Interviewer: The target is a PEP-CTERM sorting domain-containing protein from Gammaproteobacteria.

Target sequence: MTKTLTLLSSVCFFVMASTSWATPVTCGSSQRTATLDSATECKTGEGNTLGNGSTINALYGPTWTQQGSNDGANGTNGFLTTNADSWGQHVTGTWSIDASFWSLFGEAVISIHVGNGGGSPDHFAWAIETGATSGTFSYDKLNGGGGGLSNMKLWSRGTPSTVAEPGSIALLGLGLAGLVASRRKQR

Starting minibinder: NVKEEERRFRRKLPEIARILARIEEEGEEFAPLVELIKQGLRFLSQAVQEEIEENPDAAEFIKEMQAVLRYYKKFAERLLRRLRRRR

Predicted starting complex, target first:
């Protein structure tokens, strides 16, 4: 009878669910290479990963907002936690995103920047699998100058697909947001 | 300075988001208010980023936005307390 088959189906389900987030994505050049797991894509470029989002917008299309940045040291800032074994030219570490990130935002990118020093690329940016909250990463300078890990940043875009439009109470919230925006312009 | 104030602002967002997630786990009684606060968090996060780009002296604006976040946090905590007293 099929009882053994049922047990195997249950085990396969748990195993497949366990492995779905572990796929590493590697990108870089002959000089610098980096890998981050639970990602779907990696893109690279030159220069700093600017805090206004323009660098990420150029790689992944518009409207990315920074949601955390760890600059040269491990820690938790915003939604992002970074634990690297060094902030240098050969790095192994972990990243994590506070799970509540996904209740607010629809998409995530994690970027790293490494020092220029004449080498390339200077930054790596991974599109993160929706819902992923942690993983590992590595970075290695293979050749050329510079190339020490200087920061890791988290970026958000959009809202979760299940977000409903605000009701009548939203008019009060939008009024407050409008007041804030007006104060911003006066400065 | 602007970097320090931005870090303080960004730290409060997950604190509030976690409270909202707990409220959502308890049921739908306050769902419209939770969605309102979420919209406020998204808007303020974007507004802070845009202000930093446009204004070299953005620290005062960011401090004002931290005050709005403190209000949102207190309101979210009040909602959570009401749910817990019914549990």
């Amino acid at each position: 009878m099929t009882k053994t088959l049922t047990l195997l189906s249950s085990v396969c389900f748990f195993v497949m669910a366990s492995t779905s987030w572990a796929t590493p994505v590697t990108c870089g050049s002959s000089q610098r290479t980096a890998t981050l797991d639970s990602a779907t894509e990696c893109k690279t470029g030159e220069g700093n990963t600017l805090g206004n989002g323009s660098t990420i917008n150029a790689l992944y299309g518009p409207t990315w907002t920074q949601q955390g940045s760890n600059d040269g040291a491990n820690g938790t800032n915003g939604f992002l936690t970074t634990n690297a074994d060094s902030w240098g030219q050969h790095v192994t570490g972990t990243w994590s995103i506070d799970a509540s990130f996904w209740s607010l935002f629809g998409e995530a990118v994690i970027s790293i920047h490494v020092g220029n020093g004449g080498g390339s690329p200077d930054h790596f940016a991974w599109a993160i699998e929706t819902g992923a909250t942690s993983g590992t990463f590595s970075y290695d300078k293979l050749n050329g100058g510079g190339g020490g890990l200087s920061n890791m940043k988290l970026w958000s875009r959009g809202t979760p697909s299940t977000v409903a439009e605000p009701g009548s109470i939203a008019l009060l919230g939008l009024g407050l947001a409008g007041l804030v925006a007006s104060r911003r312009k006066q400065r | 300075n602007v970097k320090e104030e931005e870090r303080r602002f960004r730290r409060k967002l997950p604190e509030i988001a976690r409270i909202l997630a707990r409220i959502e786990e308890e049921g739908e009684e306050f769902a419209p208010l939770v969605e309102l606060i979420k919209q406020g968090l998204r808007f303020l996060s974007q507004a802070v980023q845009e202000e930093i780009e446009e204004n070299p002296d953005a620290a005062e604006f960011i401090k004002e936005m931290q005050a709005v976040l403190r209000y949102y946090k207190k309101f979210a905590e009040r909602l959570l307390r009401r749910l817990r007293r019914r549990r």

Designer: Every structure and outcome here is a computed prediction, with nothing measured in a lab.

Interviewer: The first variant swaps R18K and K38Q in the binder. R18 forms a salt bridge with the target's D98, while K38 lies against its L104 and hydrogen-bonds to its S103 backbone. What happens?

Designer: It is a large predicted loss, with no reliable placement of the binder. Lysine keeps the charge at 18, whereas glutamine at 38 is shorter and neutral. That makes K38Q a suspect, though the pair cannot settle it.

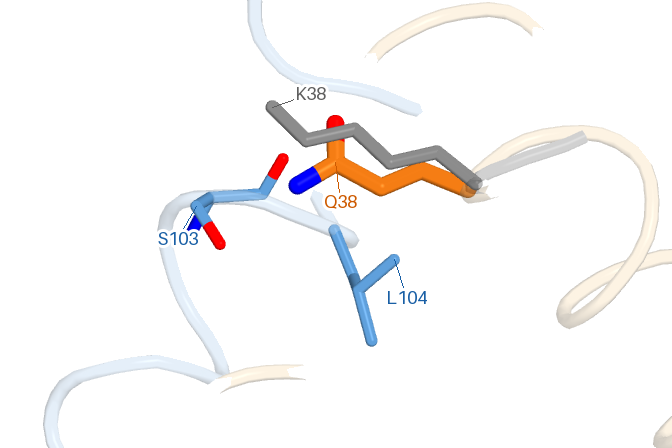
Binder swap K38Q, overlaid on the earlier pose near target S103 and L104, with the old side chain gray, the new one orange and target residues blue. The close-ups each come from a single predicted structure, whose polar contacts are dashed; the discussion ignores those that don't recur across predictions.

Interviewer: What about R10S with K38F? R10, in the binder's first helix, rests on the target's strand residue Q66 and hydrogen-bonds to its backbone.

Designer: Again the predicted loss is large, and the pose is uncertain. Serine may be too short to reach that backbone, and phenylalanine has no side-chain donor for S103. Either could be responsible.

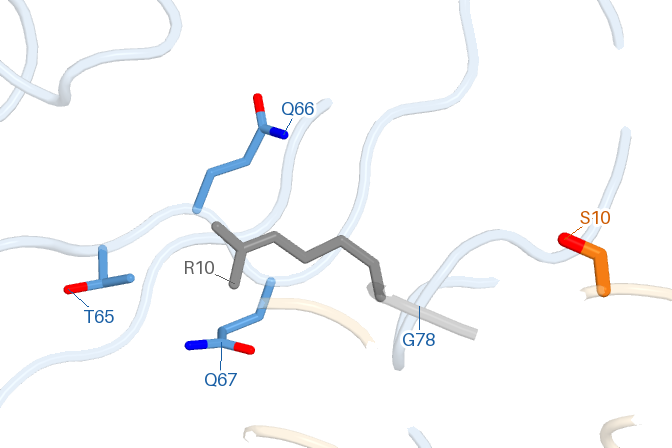
R10S, overlaid on the earlier pose near target T65, Q66, Q67 and G78.

Interviewer: Now R10H comes with E53D. In the binder's second helix, E53 touches and hydrogen-bonds to the target's loop residue N52.

Designer: This brings a predicted gain and becomes the template, the design that further swaps build on. H10 keeps the Q66 backbone bond and also contacts Q67. D53 stays against N52 but bonds to the target's G53 backbone. Elsewhere, binder Q49 lets go of target N52 and W64, while binder L36 and V68 reach target G173 and V180. More compact polar side chains may fit better here, but neither swap can claim the credit alone.

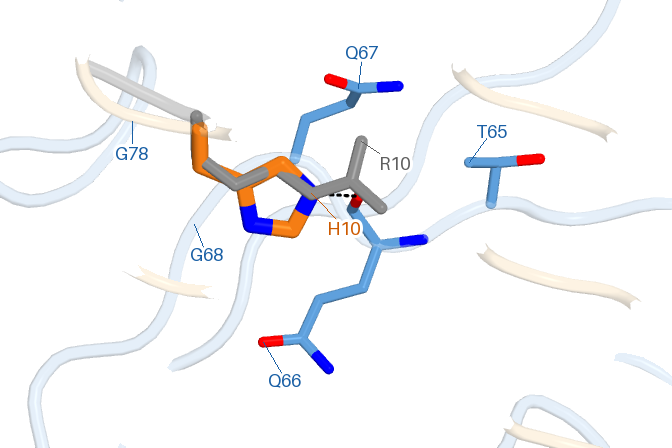
R10H beside target Q66, Q67 and G68.

Interviewer: Take L36V and E51Q, both in the second helix. L36 lies against the target's I169, A170, L172 and G173, and E51 forms a salt bridge with its R184.

Designer: The prediction is essentially unchanged, so the template stays. V36 only grazes L172, and Q51 has no lasting contact. These interactions with the target's C-terminal stretch seem to contribute little.

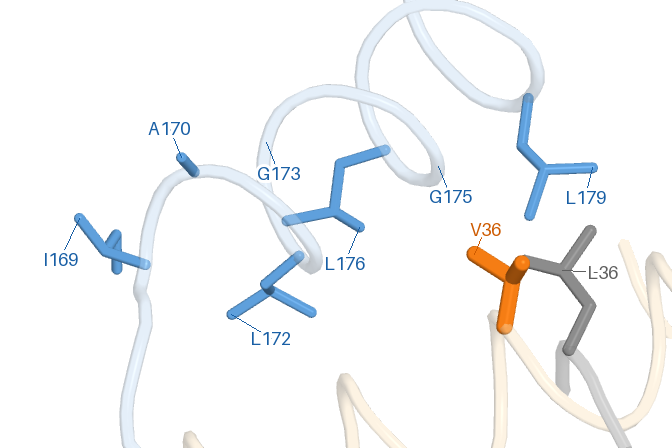
L36V near target I169, A170, L172 and G173.

Interviewer: And K38A with F43A? K38 now rests on the target's S103 and L104, and F43 on its A177.

Designer: A large predicted loss follows, and the binder shifts. A38 has no stable contact, A43 hardly reaches A177, and binder L36 and V68 lose contacts too. Alanine probably leaves too little side chain to fill the interface. K38 has now been replaced in several failing pairs, although never alone.

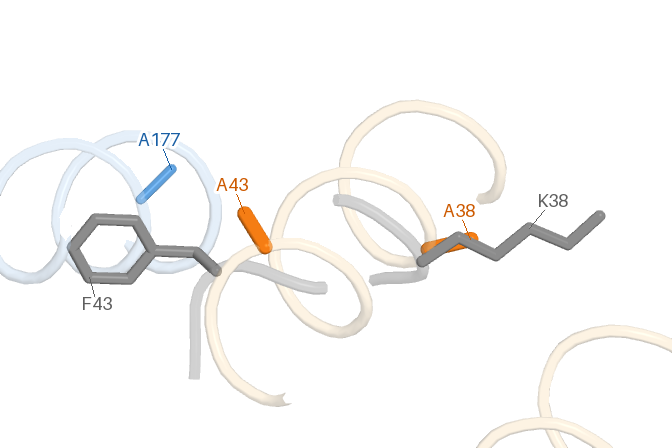
F43A and K38A near target A177, with the old binder overlaid on the new pose.

Interviewer: In the third helix, E60 has no regular partner and F61 leans on the target's R184. How do E60W and F61Y fare?

Designer: There is no real predicted change, and neither is kept. Both new rings lie against R184, while binder V68 loses target V180. Aromatic rings often stack well with arginine, but the extra contact brings no evident net benefit.

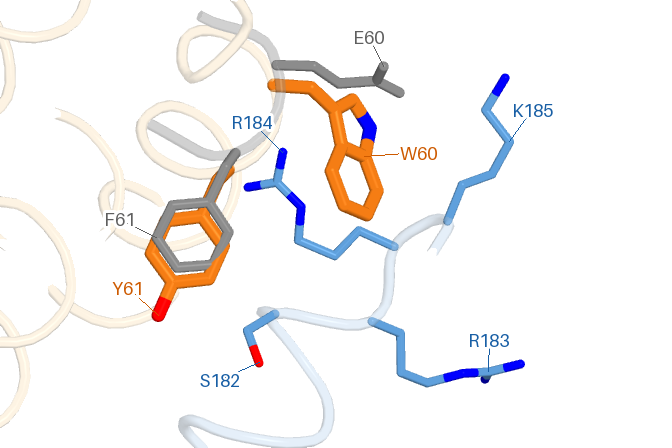
E60W and F61Y near target R183, R184 and K185.

Interviewer: Next are L41F and M65L. The binder's L41 touches target L104, and its M65 touches V180.

Designer: The pair gives a large predicted loss. F41 still meets L104, and L65 only brushes V180. Binder L36 and V68 lose contacts, yet others appear, including a bond from binder R42 to the S103 backbone. The contacts do not explain so steep a drop. A bulky ring or branched leucine might disturb how the helices fit together.

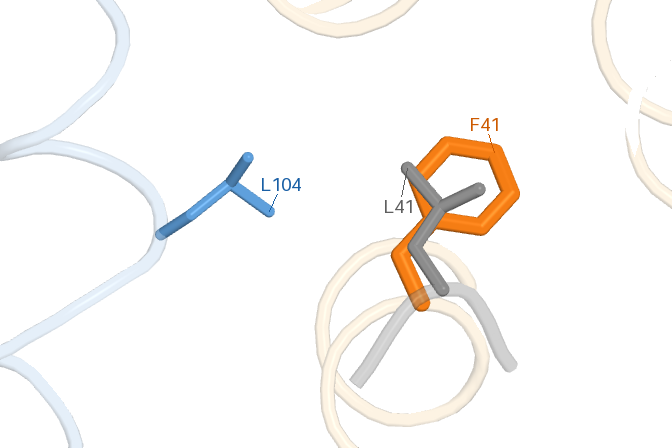
L41F beside target L104.

Interviewer: What of L13Y with D53Q? L13, in the first helix, sits against the target's F79, and D53 holds the target's N52 and G53.

Designer: Here too the predicted loss is large, and no dependable pose emerges. Tyrosine could crowd F79, or the longer, neutral glutamine could miss the backbone bond that aspartate makes.

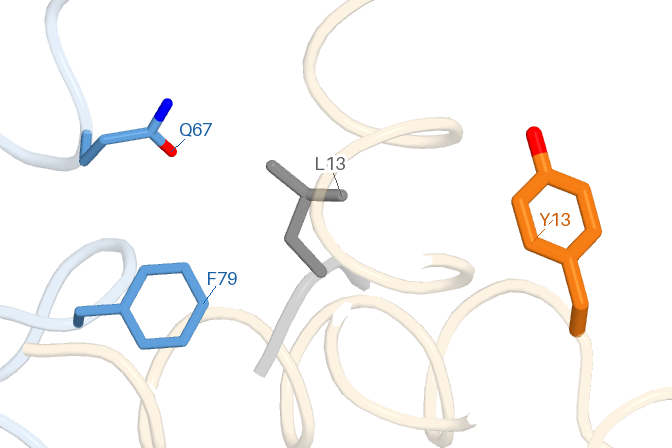
L13Y, overlaid on the template's pose near target Q67 and F79.

Interviewer: L36V returns, this time with R18Y. L36 lines the target's I169 to G173 stretch, and R18 pairs with its D98.

Designer: The prediction stays level, so the template stands. V36 touches L172, and Y18 has no persistent partner. Binder R7 gains contact with target N77, while binder A17 loses F79. The D98 salt bridge looks dispensable, which points further toward K38Q as the trouble in the first variant.

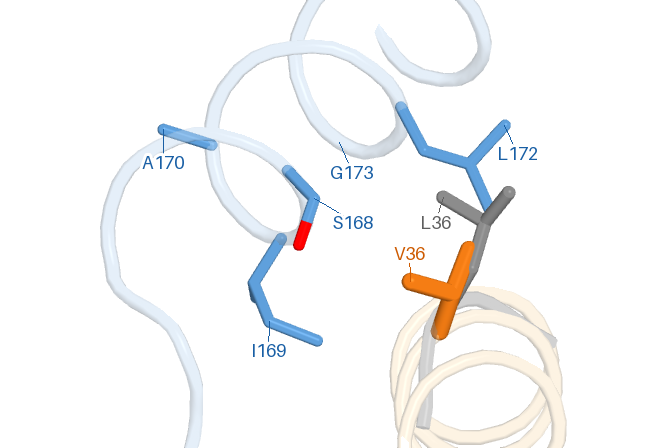
L36V near target S168, I169, A170, L172 and G173.

Interviewer: Suppose L13Q is paired with E51A, changing the binder residues that meet target F79 and R184.

Designer: That makes little predicted difference and is not carried forward. Q13 still lies against F79, A51 loses R184, and binder L36 and F43 lose G173 and A177. Glutamine is close to leucine in size, so position 13 may care more about bulk than polarity. That would fit the tyrosine result too.

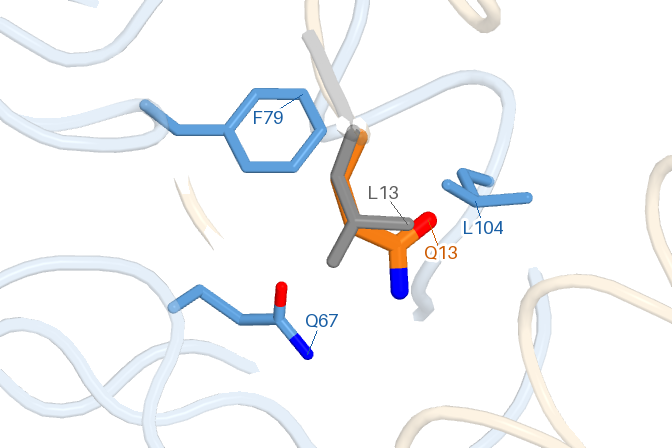
L13Q among target Q67, F79 and L104.

Interviewer: How about H10Q and R11N? H10 touches the target's Q66 and Q67 and bonds to the Q66 backbone. R11 has no consistent contact.

Designer: They give a predicted gain, and this is the new template. Q10 preserves the histidine's contacts, and N11 adds a hydrogen bond to the backbone of target G78. Binder L36 and V68 lose G173 and V180. A short amide plausibly suits the exposed loop backbone better than a long, flexible arginine, though the two swaps are not separated.

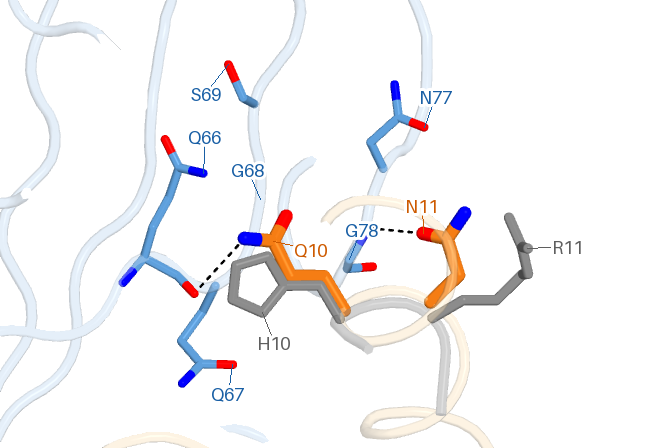
H10Q and R11N beside target Q66, Q67, N77 and G78.

Interviewer: Then come Q10Y and F61D. Q10 holds the target's Q66 and Q67, and F61 rests on its R184.

Designer: The result is a plain predicted loss. Y10 spreads over Q66, Q67 and G68 but lacks the backbone bond, and D61 finds no steady partner despite its charge being opposite to R184's. Binder E6 and D53 lose their bonds to Q66 and G53, although binder Q49 regains N52. Arginine, histidine and glutamine at 10 all bond to the Q66 backbone, so that bond may matter, but F61D could also contribute.

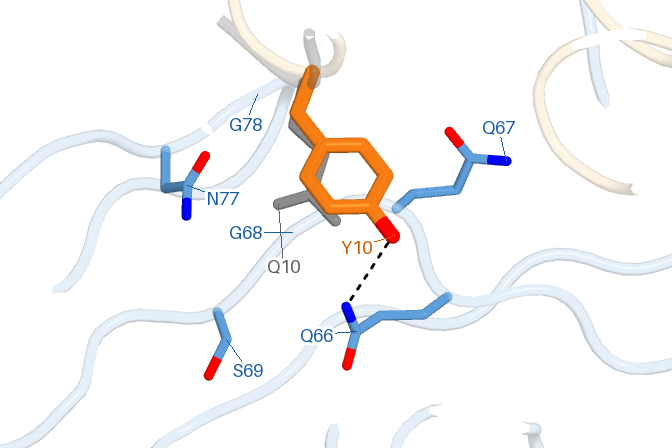
Q10Y beside target Q66, Q67 and G68.

Interviewer: The binder's E50 and E64 have no stable target contacts in this template. What do E50W and E64W do?

Designer: They leave the prediction about where it was, and neither is adopted. The tryptophans find no lasting partners, and binder F43 and F61 lose A177 and R184. Hydrophobic bulk probably offers little without a surface to settle on.

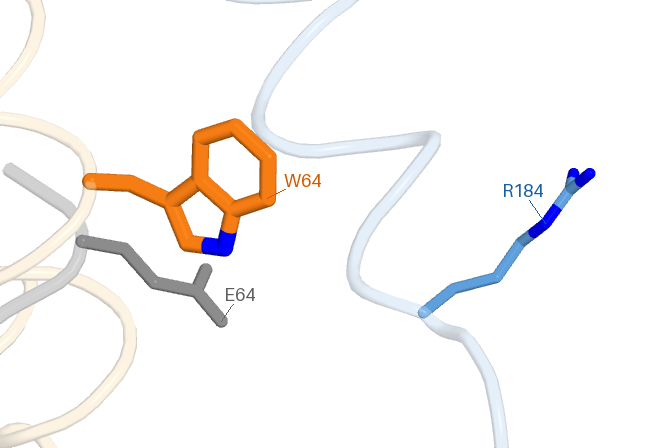
E64W near target R184.

Interviewer: Consider R7M and F43L. R7 lies against the target's N77, and F43 against its A177.

Designer: No appreciable gain or loss is predicted, so the template holds. M7 still touches N77, suggesting that a long side chain serves there without a charge. L43 loses A177 at no evident cost, which makes K38A the likelier cause of the double-alanine loss, though alanine removes more than leucine does.

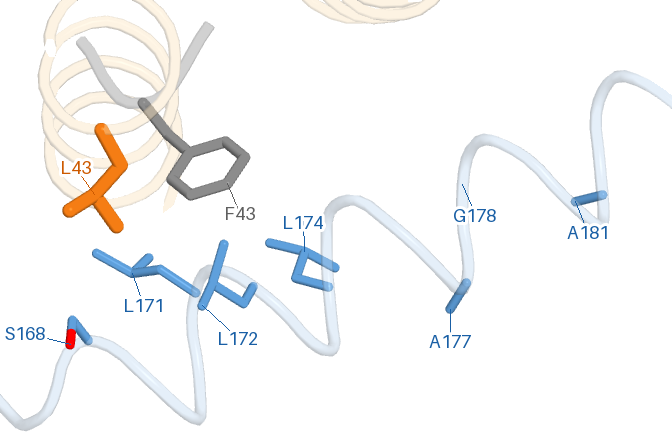
F43L near target L174, A177, G178 and A181.

Interviewer: And P14E with E54Q? P14 nestles against the target's G78 and F79, while E54 has no regular contact.

Designer: That is a large predicted loss, with no trustworthy pose. Glutamate would put a charge where a compact, nonpolar ring meets F79, and removing proline may reshape the first helix. P14E seems the likelier cause, but it is not isolated.

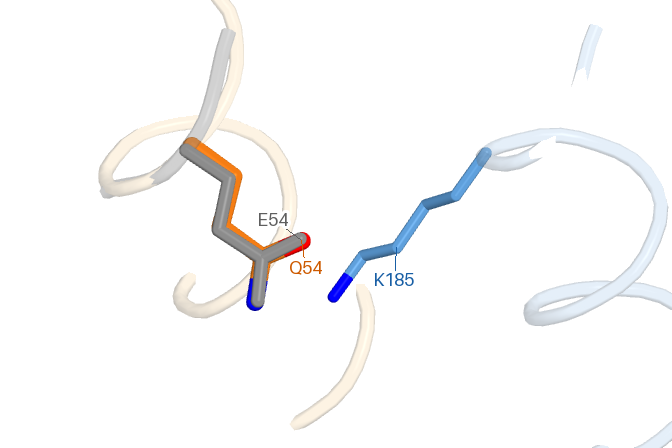
E54Q, overlaid on the template's pose near target K185.

Interviewer: Which design comes out best overall?

Designer: The template carrying R10Q, R11N and E53D relative to the start. It is a predicted gain over that design, with a confidently modelled interface.

Its sequence is: NVKEEERRFQNKLPEIARILARIEEEGEEFAPLVELIKQGLRFLSQAVQEEIDENPDAAEFIKEMQAVLRYYKKFAERLLRRLRRRR

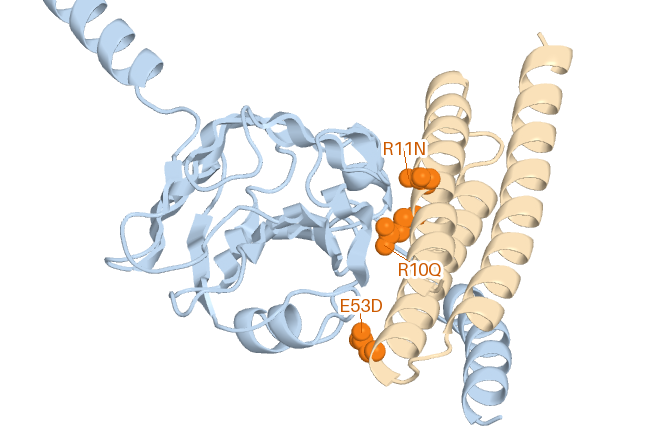
The final complex, with the target pale blue, the binder pale orange and side chains that differ from the start shown as orange spheres.

Interviewer: What does this target want from a binder?

Designer: The predictions favor polar side chains that reach exposed target backbone: glutamine or histidine at binder position 10 for Q66, asparagine at 11 for G78, and aspartate at 53 for G53. Around target F79, they favor keeping P14 and a medium-sized residue at 13. Around target L104, they favor keeping K38 and L41. Binder R42, S45 and Q49 also make hydrogen bonds in the model, but are never varied.

The salt bridges to target D98 and R184 look optional, as does much of the contact with its C-terminal stretch, and extra tryptophans bring no predicted gain. The swaps to be wary of are any replacement of K38, serine or tyrosine at 10, larger rings at 13 or 41, and a charge at 14. Since every swap comes with a partner, each of these preferences remains an inference.